User: A glycine in a loop of this target, beside a strand surface of tyrosines and acidic residues, offers little but backbone. How does a helical minibinder engage such a site?

The target, a DUF2251 domain-containing protein from Rhodanobacteraceae: MTNNDIFESQVNSDGSRAGVYEHDDDVGYFYLYDLTRTEGQKVTAAIRVSVGPFRYSLDDLAIRWSGNERFVGLFIKNQLCAVFDAKSHEAFGGESEHSGSIPESIKNTFKTP

The starting binder: SLERLLEILASLMQLAASPDGTADVVDAMRRRWRKLRRIVPDKEERRRRLSEYLEGASPATRELFEKVMAQ

Predicted structure:
């Protein structure tokens, strides 16, 4: 049985932060990275995004930074599924009962080119 | 890559041992540990490799590390 592991990342403009999506086995996670931190300390937040095998094309997956680079979001089929506030490390969306829905104000930060 | 997995796992352990240790962080940590067990079946090699990323870790993190290693 072939493992369908996925690893995608998007570094922000000054290289200090990254959004990372990883999916293997039956689950996908979105992580917030602080690339200025020491090895073994770089992940500063995590949120579970999906359960089950990855059923989308890699072309359906995108990680984008907001224009002001405060927020980083995970998109699947052009739908914003999860977001981190890179300043506070707060997470929104995903499957977690501990994460709130994504506020409209945050969604709006991703709508302009 | 193995280095990427070790980095993520070490980071998740430190988060899980902190007030920021949400249920998702703990779940991610446990799943990354299971993957490490599959890739590096030798228990002492897993301990050695992961310990390199936890130098200077808090007592809480080291306690969690030993608990995870027992699995």
């Amino acid at each position: 049985m072939t493992n369908n592991d996925i690893f995608e990342s998007q570094v922000n403009s000054d290289g200090s932060r990254a959004g990372v999506y990883e999916h293997d086995d039956d689950v996908g996670y979105f992580y917030l990275y602080d690339l200025t931190r020491t090895e073994g300390q770089k992940v500063t937040a995590a949120i579970r995004v999906s359960v089950g095998p990855f059923r989308y094309s890699l072309d359906d997956l995108a990680i984008r930074w907001s224009g002001n680079e405060r927020f980083v979001g995970l998109f699947i089929k052009n739908q914003l599924c999860a977001v981190f506030d890179a300043k506070s490390h707060e997470a929104f969306g995903g499957e977690s009962e501990h994460s709130g829905s994504i506020p409209e104000s945050i969604k709006n930060t991703f709508k302009t080119p | 890559s193995l280095e990427r997995l070790l980095e993520i796992l070490a980071s998740l352990m430190q988060l899980a041992a902190s007030p920021d240790g949400t249920a998702d962080v703990v779940d991610a940590m446990r799943r990354r540990w299971r993957k490490l067990r599959r890739i590096v079946p030798d228990k002492e090699e897993r301990r050695r490799r992961l310990s390199e990323y936890l130098e200077g870790a808090s007592p809480a993190t080291r306690e969690l590390f030993e608990k995870v290693m027992a699995q």

Expert: Its first helix lies along the target's loop around Gly40, its second crosses the strands near target Tyr29, and its third touches the loop. All structures here are predictions, and effects on binding are judged from those models rather than measured. Each mutant is compared with the parent, the best design so far.

User: What does Lys35Asn do?

Expert: Binder Lys35, on the second helix, forms a salt bridge with target Asp24. The mutant ranks lower. Asparagine only grazes that aspartate, probably lacking the reach and charge this acidic patch favors.

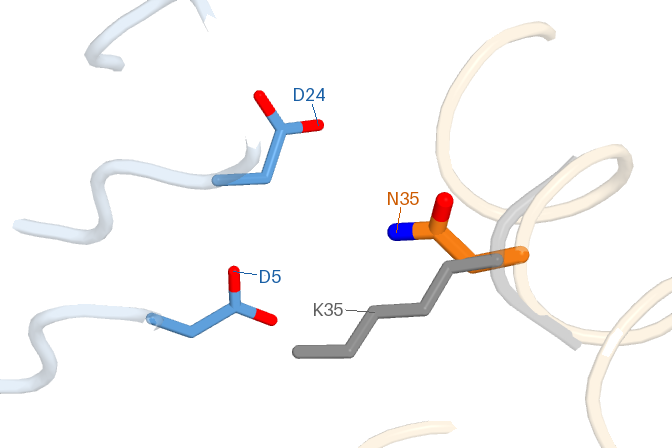
Lys35Asn near target Asp5 and Asp24, with the old side chain gray, the new one orange and target residues blue. Dashes in these pictures mark polar contacts in a single prediction; a bond that most other predictions lack is treated as absent in the text.

User: What about Glu7Arg, Ile8Leu, Asp27Leu and Tyr53Phe together?

Expert: Binder Glu7 hydrogen-bonds to the target's loop backbone, and Ile8 rests on target Tyr31. Asp27 binds target Tyr29 and Arg48, while Tyr53 lies against target Glu39 and Gly40. This combination ranks far lower. Arg7 pairs with target Glu39 but gives up the backbone bonds, Leu27 loses both polar contacts, and Phe53 leaves Gly40. Any of these losses could contribute.

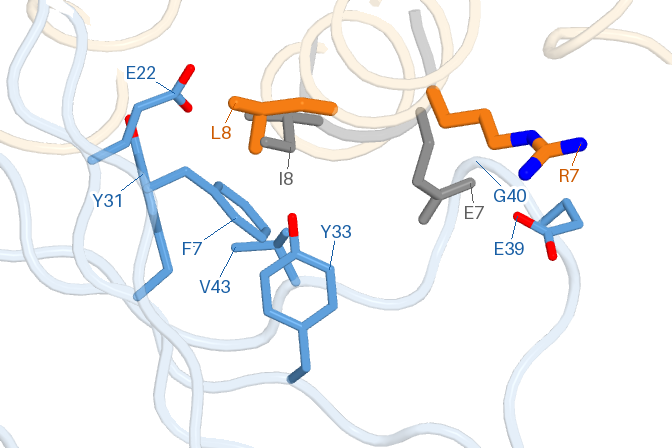
Glu7Arg and Ile8Leu, with target Phe7, Tyr31, Glu39 and Gly40.

User: And Gln14Arg, Asp24Tyr, Arg31Glu and Arg32Tyr?

Expert: Binder Gln14 bonds to target Gly40's backbone, and binder Asp24 to target Ser96 and Arg48's backbone. Binder Arg31 covers target Val27 and Tyr29, while Arg32 pairs with target Glu22 and Asp24. The ranking falls far lower. Tyr24 keeps neither hydrogen bond, Tyr32 forfeits the salt bridges, and Glu31 brings negative charge toward an acidic surface. Their separate effects are unknown.

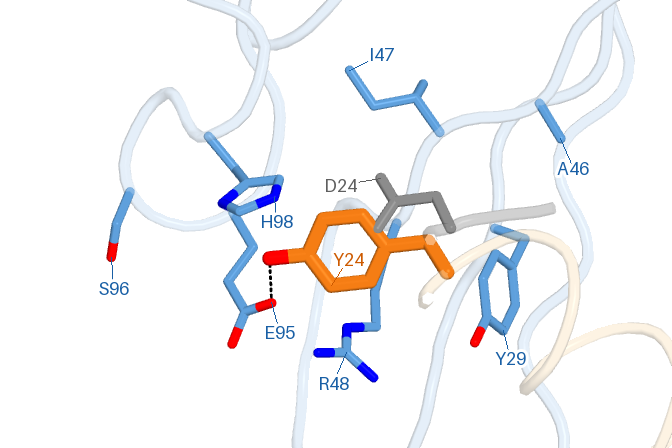
Asp24Tyr, with target Ile47, Arg48, Ser96 and His98.

User: How does Arg32Gln fare alone?

Expert: It replaces the binder arginine that bridges to target Glu22 and Asp24. The mutant ranks higher and becomes the parent. Gln32 hydrogen-bonds to target Glu22 and Tyr31, while binder Lys35 gains a salt bridge to Glu22 and binder Arg31 one to target Asp26. The shorter amide may fit better while letting its neighbors supply the charge.

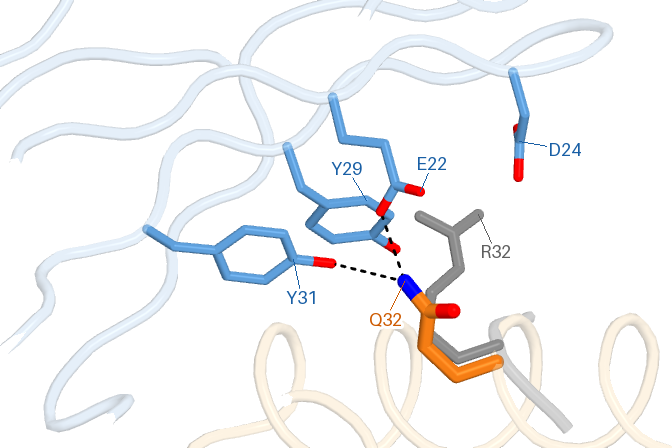
Arg32Gln, with target Glu22, Asp24, Tyr29 and Tyr31.

User: What happens with Ile8Phe?

Expert: Binder Ile8, on the first helix, packs against target Tyr31. Phenylalanine there ranks far lower. It reaches target Tyr33 and Val43 as well, but binder Glu7 loses its backbone bonds to target Gln41 and Lys42. The larger ring probably disturbs how the helix meets the loop.

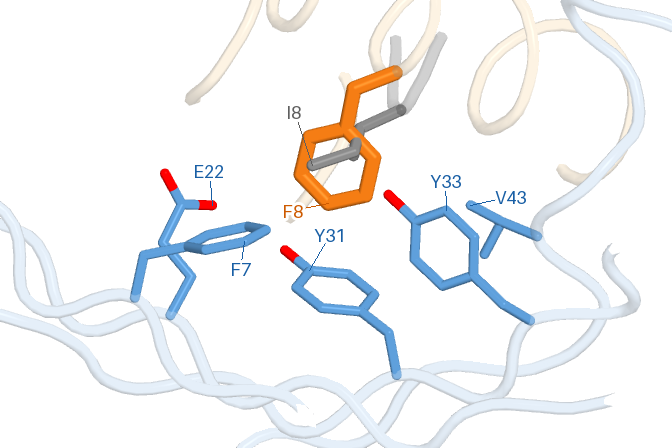
Ile8Phe, with target Tyr31, Tyr33 and Val43.

User: And Arg31Asn?

Expert: Binder Arg31 pairs with target Asp26 and lies over Val27 and Tyr29. The ranking stays about the same, so the parent stands. Asn31 keeps only the Tyr29 contact, suggesting that this salt bridge contributes little.

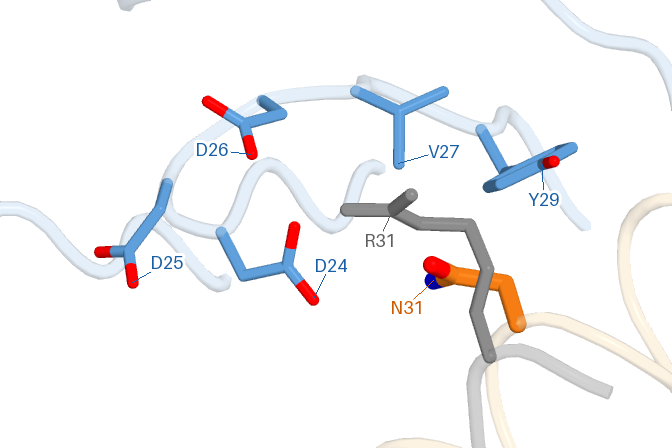
Arg31Asn, with target Asp26, Val27 and Tyr29.

User: What does Tyr53His change?

Expert: Binder Tyr53 reaches from the third helix to target Glu39 and Gly40. This mutant ranks lower. Histidine touches only Glu39, so the smaller, more polar ring may leave the glycine less well covered.

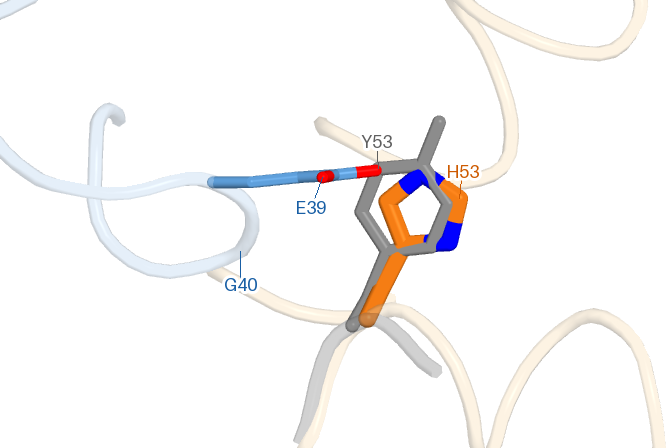
Tyr53His, with target Glu39 and Gly40.

User: What about Gln14Glu, Leu15Phe, Thr22Gln and Asp24Asn?

Expert: Binder Gln14 bonds to target Gly40, Leu15 rests on target Thr44, loop residue Thr22 brushes target Ala46, and binder Asp24 binds target Arg48's backbone and Ser96. Together the substitutions rank far lower. The prediction cannot place the binder reliably, so there are no trustworthy contacts to explain why.

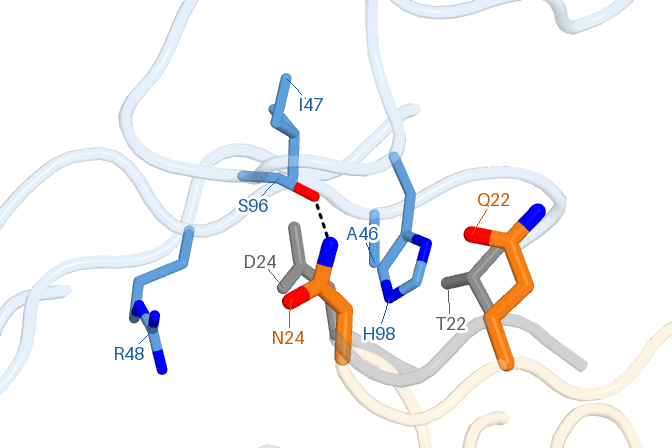
Asp24Asn and Thr22Gln, with target Ala46, Arg48 and Ser96.

User: How about Leu12Val?

Expert: Binder Leu12 sits against target Tyr31. Valine ranks about level with the parent and is not kept. It only skims target Tyr31 and Val43, so close packing here seems dispensable.

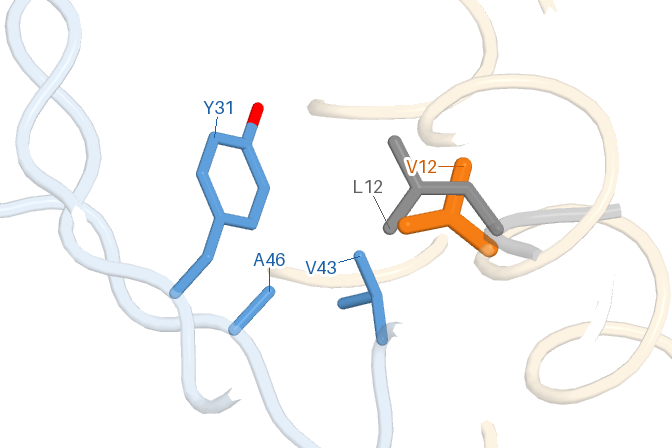
Leu12Val, with target Tyr31, Val43 and Ala46.

User: And Tyr53Leu?

Expert: This removes the binder ring lying on target Glu39 and Gly40. The ranking is essentially unchanged, and tyrosine stays. Leucine touches both residues, although binder Asp27 loses its bond to target Tyr29. Set beside histidine, this suggests that covering the glycine matters more than aromaticity.

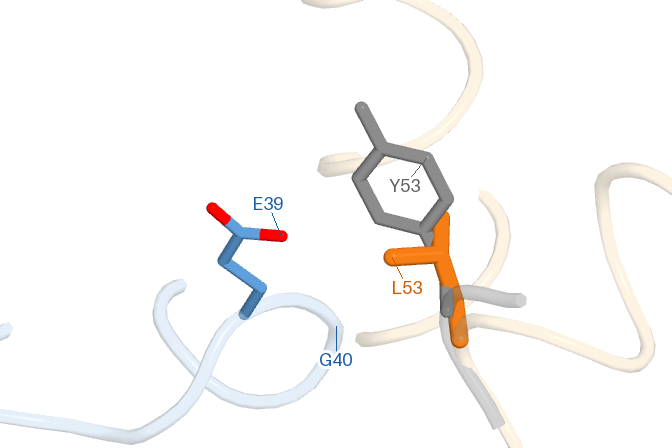
Tyr53Leu, with target Glu39 and Gly40.

User: What does Leu15Ile do?

Expert: In the parent, binder Leu15 leans on target Thr44. The two designs rank about equally, so leucine remains. Isoleucine makes the same contact, as might be expected of a similarly sized nonpolar side chain.

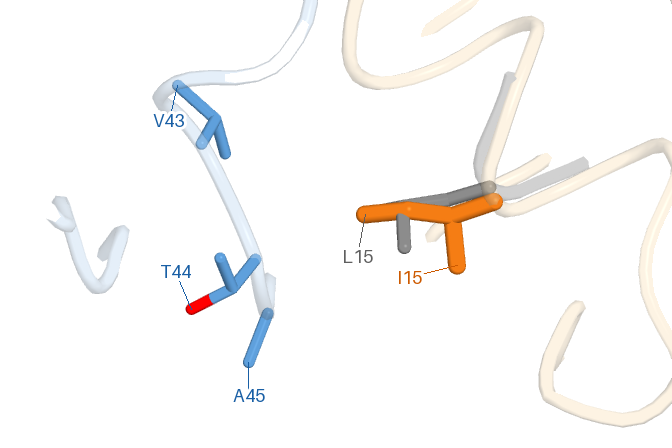
Leu15Ile, with target Val43, Thr44 and Ala45.

User: And Leu15Gln?

Expert: The same binder leucine on target Thr44 now becomes polar. The mutant ranks lower. Glutamine trades that packing for a hydrogen bond to target Val43's backbone, which apparently does not repay the lost nonpolar contact.

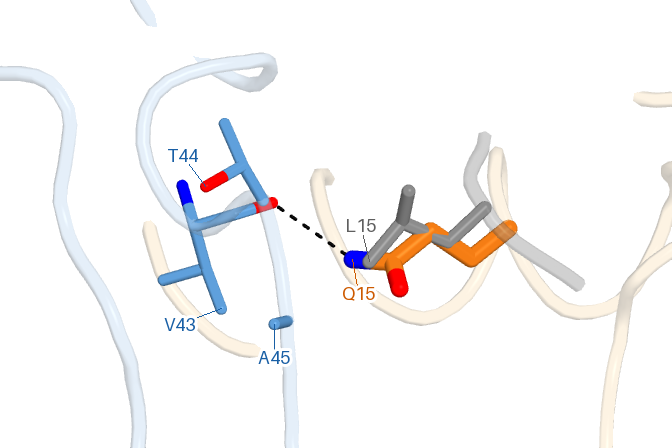
Leu15Gln, with target Val43, Thr44 and Ala45.

User: What about Asp24Ser, Arg31Asn, Gln32Tyr and Glu52Asp?

Expert: Binder Asp24 meets target Ile47, Arg48 and Ser96, and binder Arg31 pairs with target Asp26. Gln32 bonds to target Glu22 and Tyr31, while Glu52 barely reaches target Glu39. This set ranks far lower. Ser24 keeps the bond to Arg48's backbone but loses its packing there and the Ser96 bond. Tyr32 retains both hydrogen bonds with added bulk, and Asp52 makes no lasting contact. Arg31Asn was neutral alone, so suspicion falls on the others or their combination.

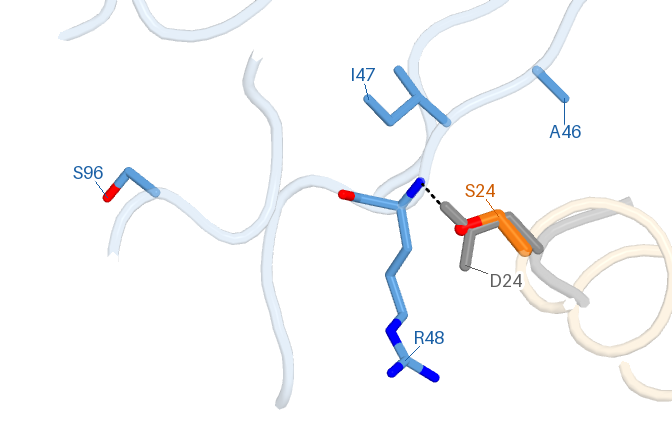
Asp24Ser, with target Ile47, Arg48 and Ser96.

User: And Ile8Lys, Leu12Glu, Gln14Phe and Lys35Arg?

Expert: Binder Ile8 and Leu12 both cover target Tyr31, Gln14 bonds to target Gly40, and Lys35 pairs with target Glu22. The result ranks far lower. Lys8 now pairs with Glu22, Glu12 bonds to Tyr31, and Arg35 turns to target Asp5. Phe14 lacks the Gly40 bond, and binder Glu7 loses two bonds to the loop. Placing charges on an aromatic patch may be costly, though no substitution is isolated.

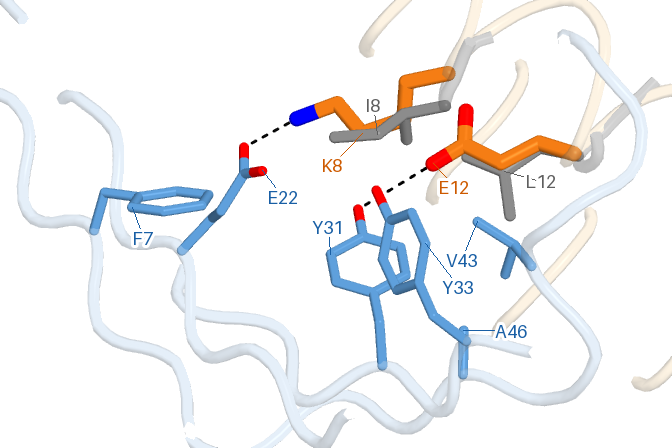
Ile8Lys and Leu12Glu, with target Glu22, Tyr31 and Val43.

User: What does Ser11Asn do?

Expert: Binder Ser11 nestles in the target's loop, hydrogen-bonding to the backbone from Gly40 through Val43. Asparagine ranks far lower. It keeps three of those partners but no longer bonds to Gly40, and neither does binder Glu7. The space probably suits only a small side chain.

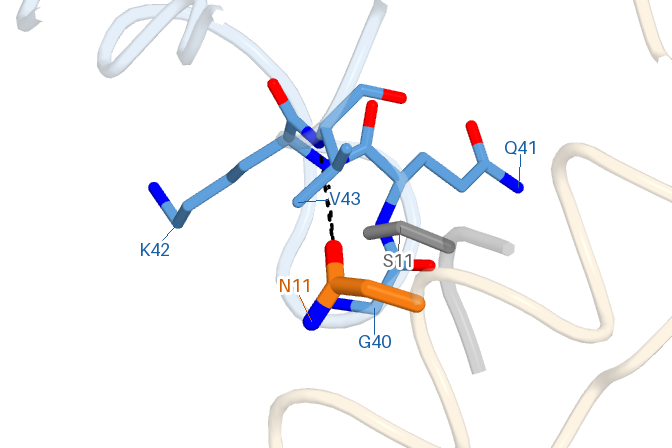
Ser11Asn, with target Gly40, Gln41, Lys42 and Val43.

User: What about Gln14Arg, Asp27Lys, Arg31His and Gln71Asn?

Expert: Binder Gln14 bonds to target Gly40, Asp27 binds target Tyr29 and Arg48, and Arg31 contacts target Asp26, Val27 and Tyr29. Gln71 has no stable target contact. The mutant ranks higher and becomes the parent. Arg14 keeps the Gly40 bond and adds packing on target Gln41. His31 bonds to target Asp24 and nestles against Asp25, Val27 and Tyr29. Lys27 bonds to Tyr29 through its backbone but sits near the like-charged Arg48, and Asn71 stays clear. The added packing may outweigh that repulsion, but no single substitution can take the credit.

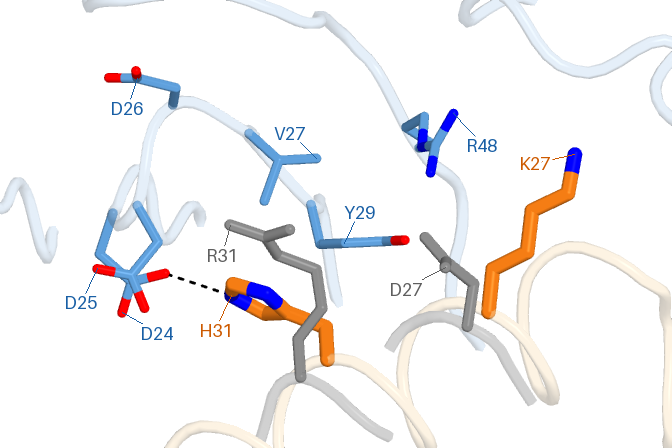
Arg31His and Asp27Lys, with target Asp24, Val27, Tyr29 and Arg48.

User: Which design is best overall?

Expert: That one, carrying Gln14Arg, Asp27Lys, Arg31His, Arg32Gln and Gln71Asn. It ranks far higher than the start, and its interface is predicted with confidence.

Its sequence: SLERLLEILASLMRLAASPDGTADVVKAMRHQWRKLRRIVPDKEERRRRLSEYLEGASPATRELFEKVMAN

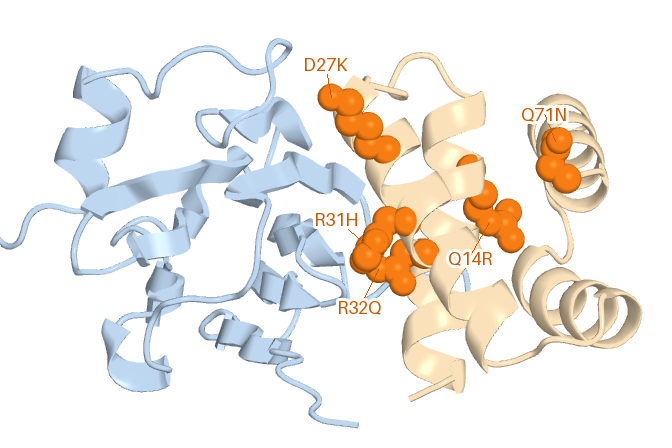
The final complex, with the target pale blue, the binder pale orange and side chains that differ from the start as orange spheres.

User: So what does this target want from a binder?

Expert: The predictions favor a close fit to the backbone of the target's Gly40 loop, with a small Ser11 and with Glu7 and Arg14 supplying further hydrogen bonds. Around it they favor moderately sized nonpolar side chains on the binder: isoleucine at 8 against target Tyr31, leucine or valine at 12, and leucine or isoleucine at 15. Tyrosine or leucine at 53 covers the glycine.

On the second helix, they favor Gln32 bonding to target Glu22 and Tyr31, with Lys35 reaching the acidic patch. Binder position 31 is more tolerant. Binder Asp24 seems worth keeping against target Arg48, although it only ever changes alongside other residues.

The models argue against extra bulk at binder positions 8 and 11, glutamine at 15, asparagine at 35 and histidine at 53. Above all, they disfavor new contacts that come at the expense of hydrogen bonds to the loop's backbone.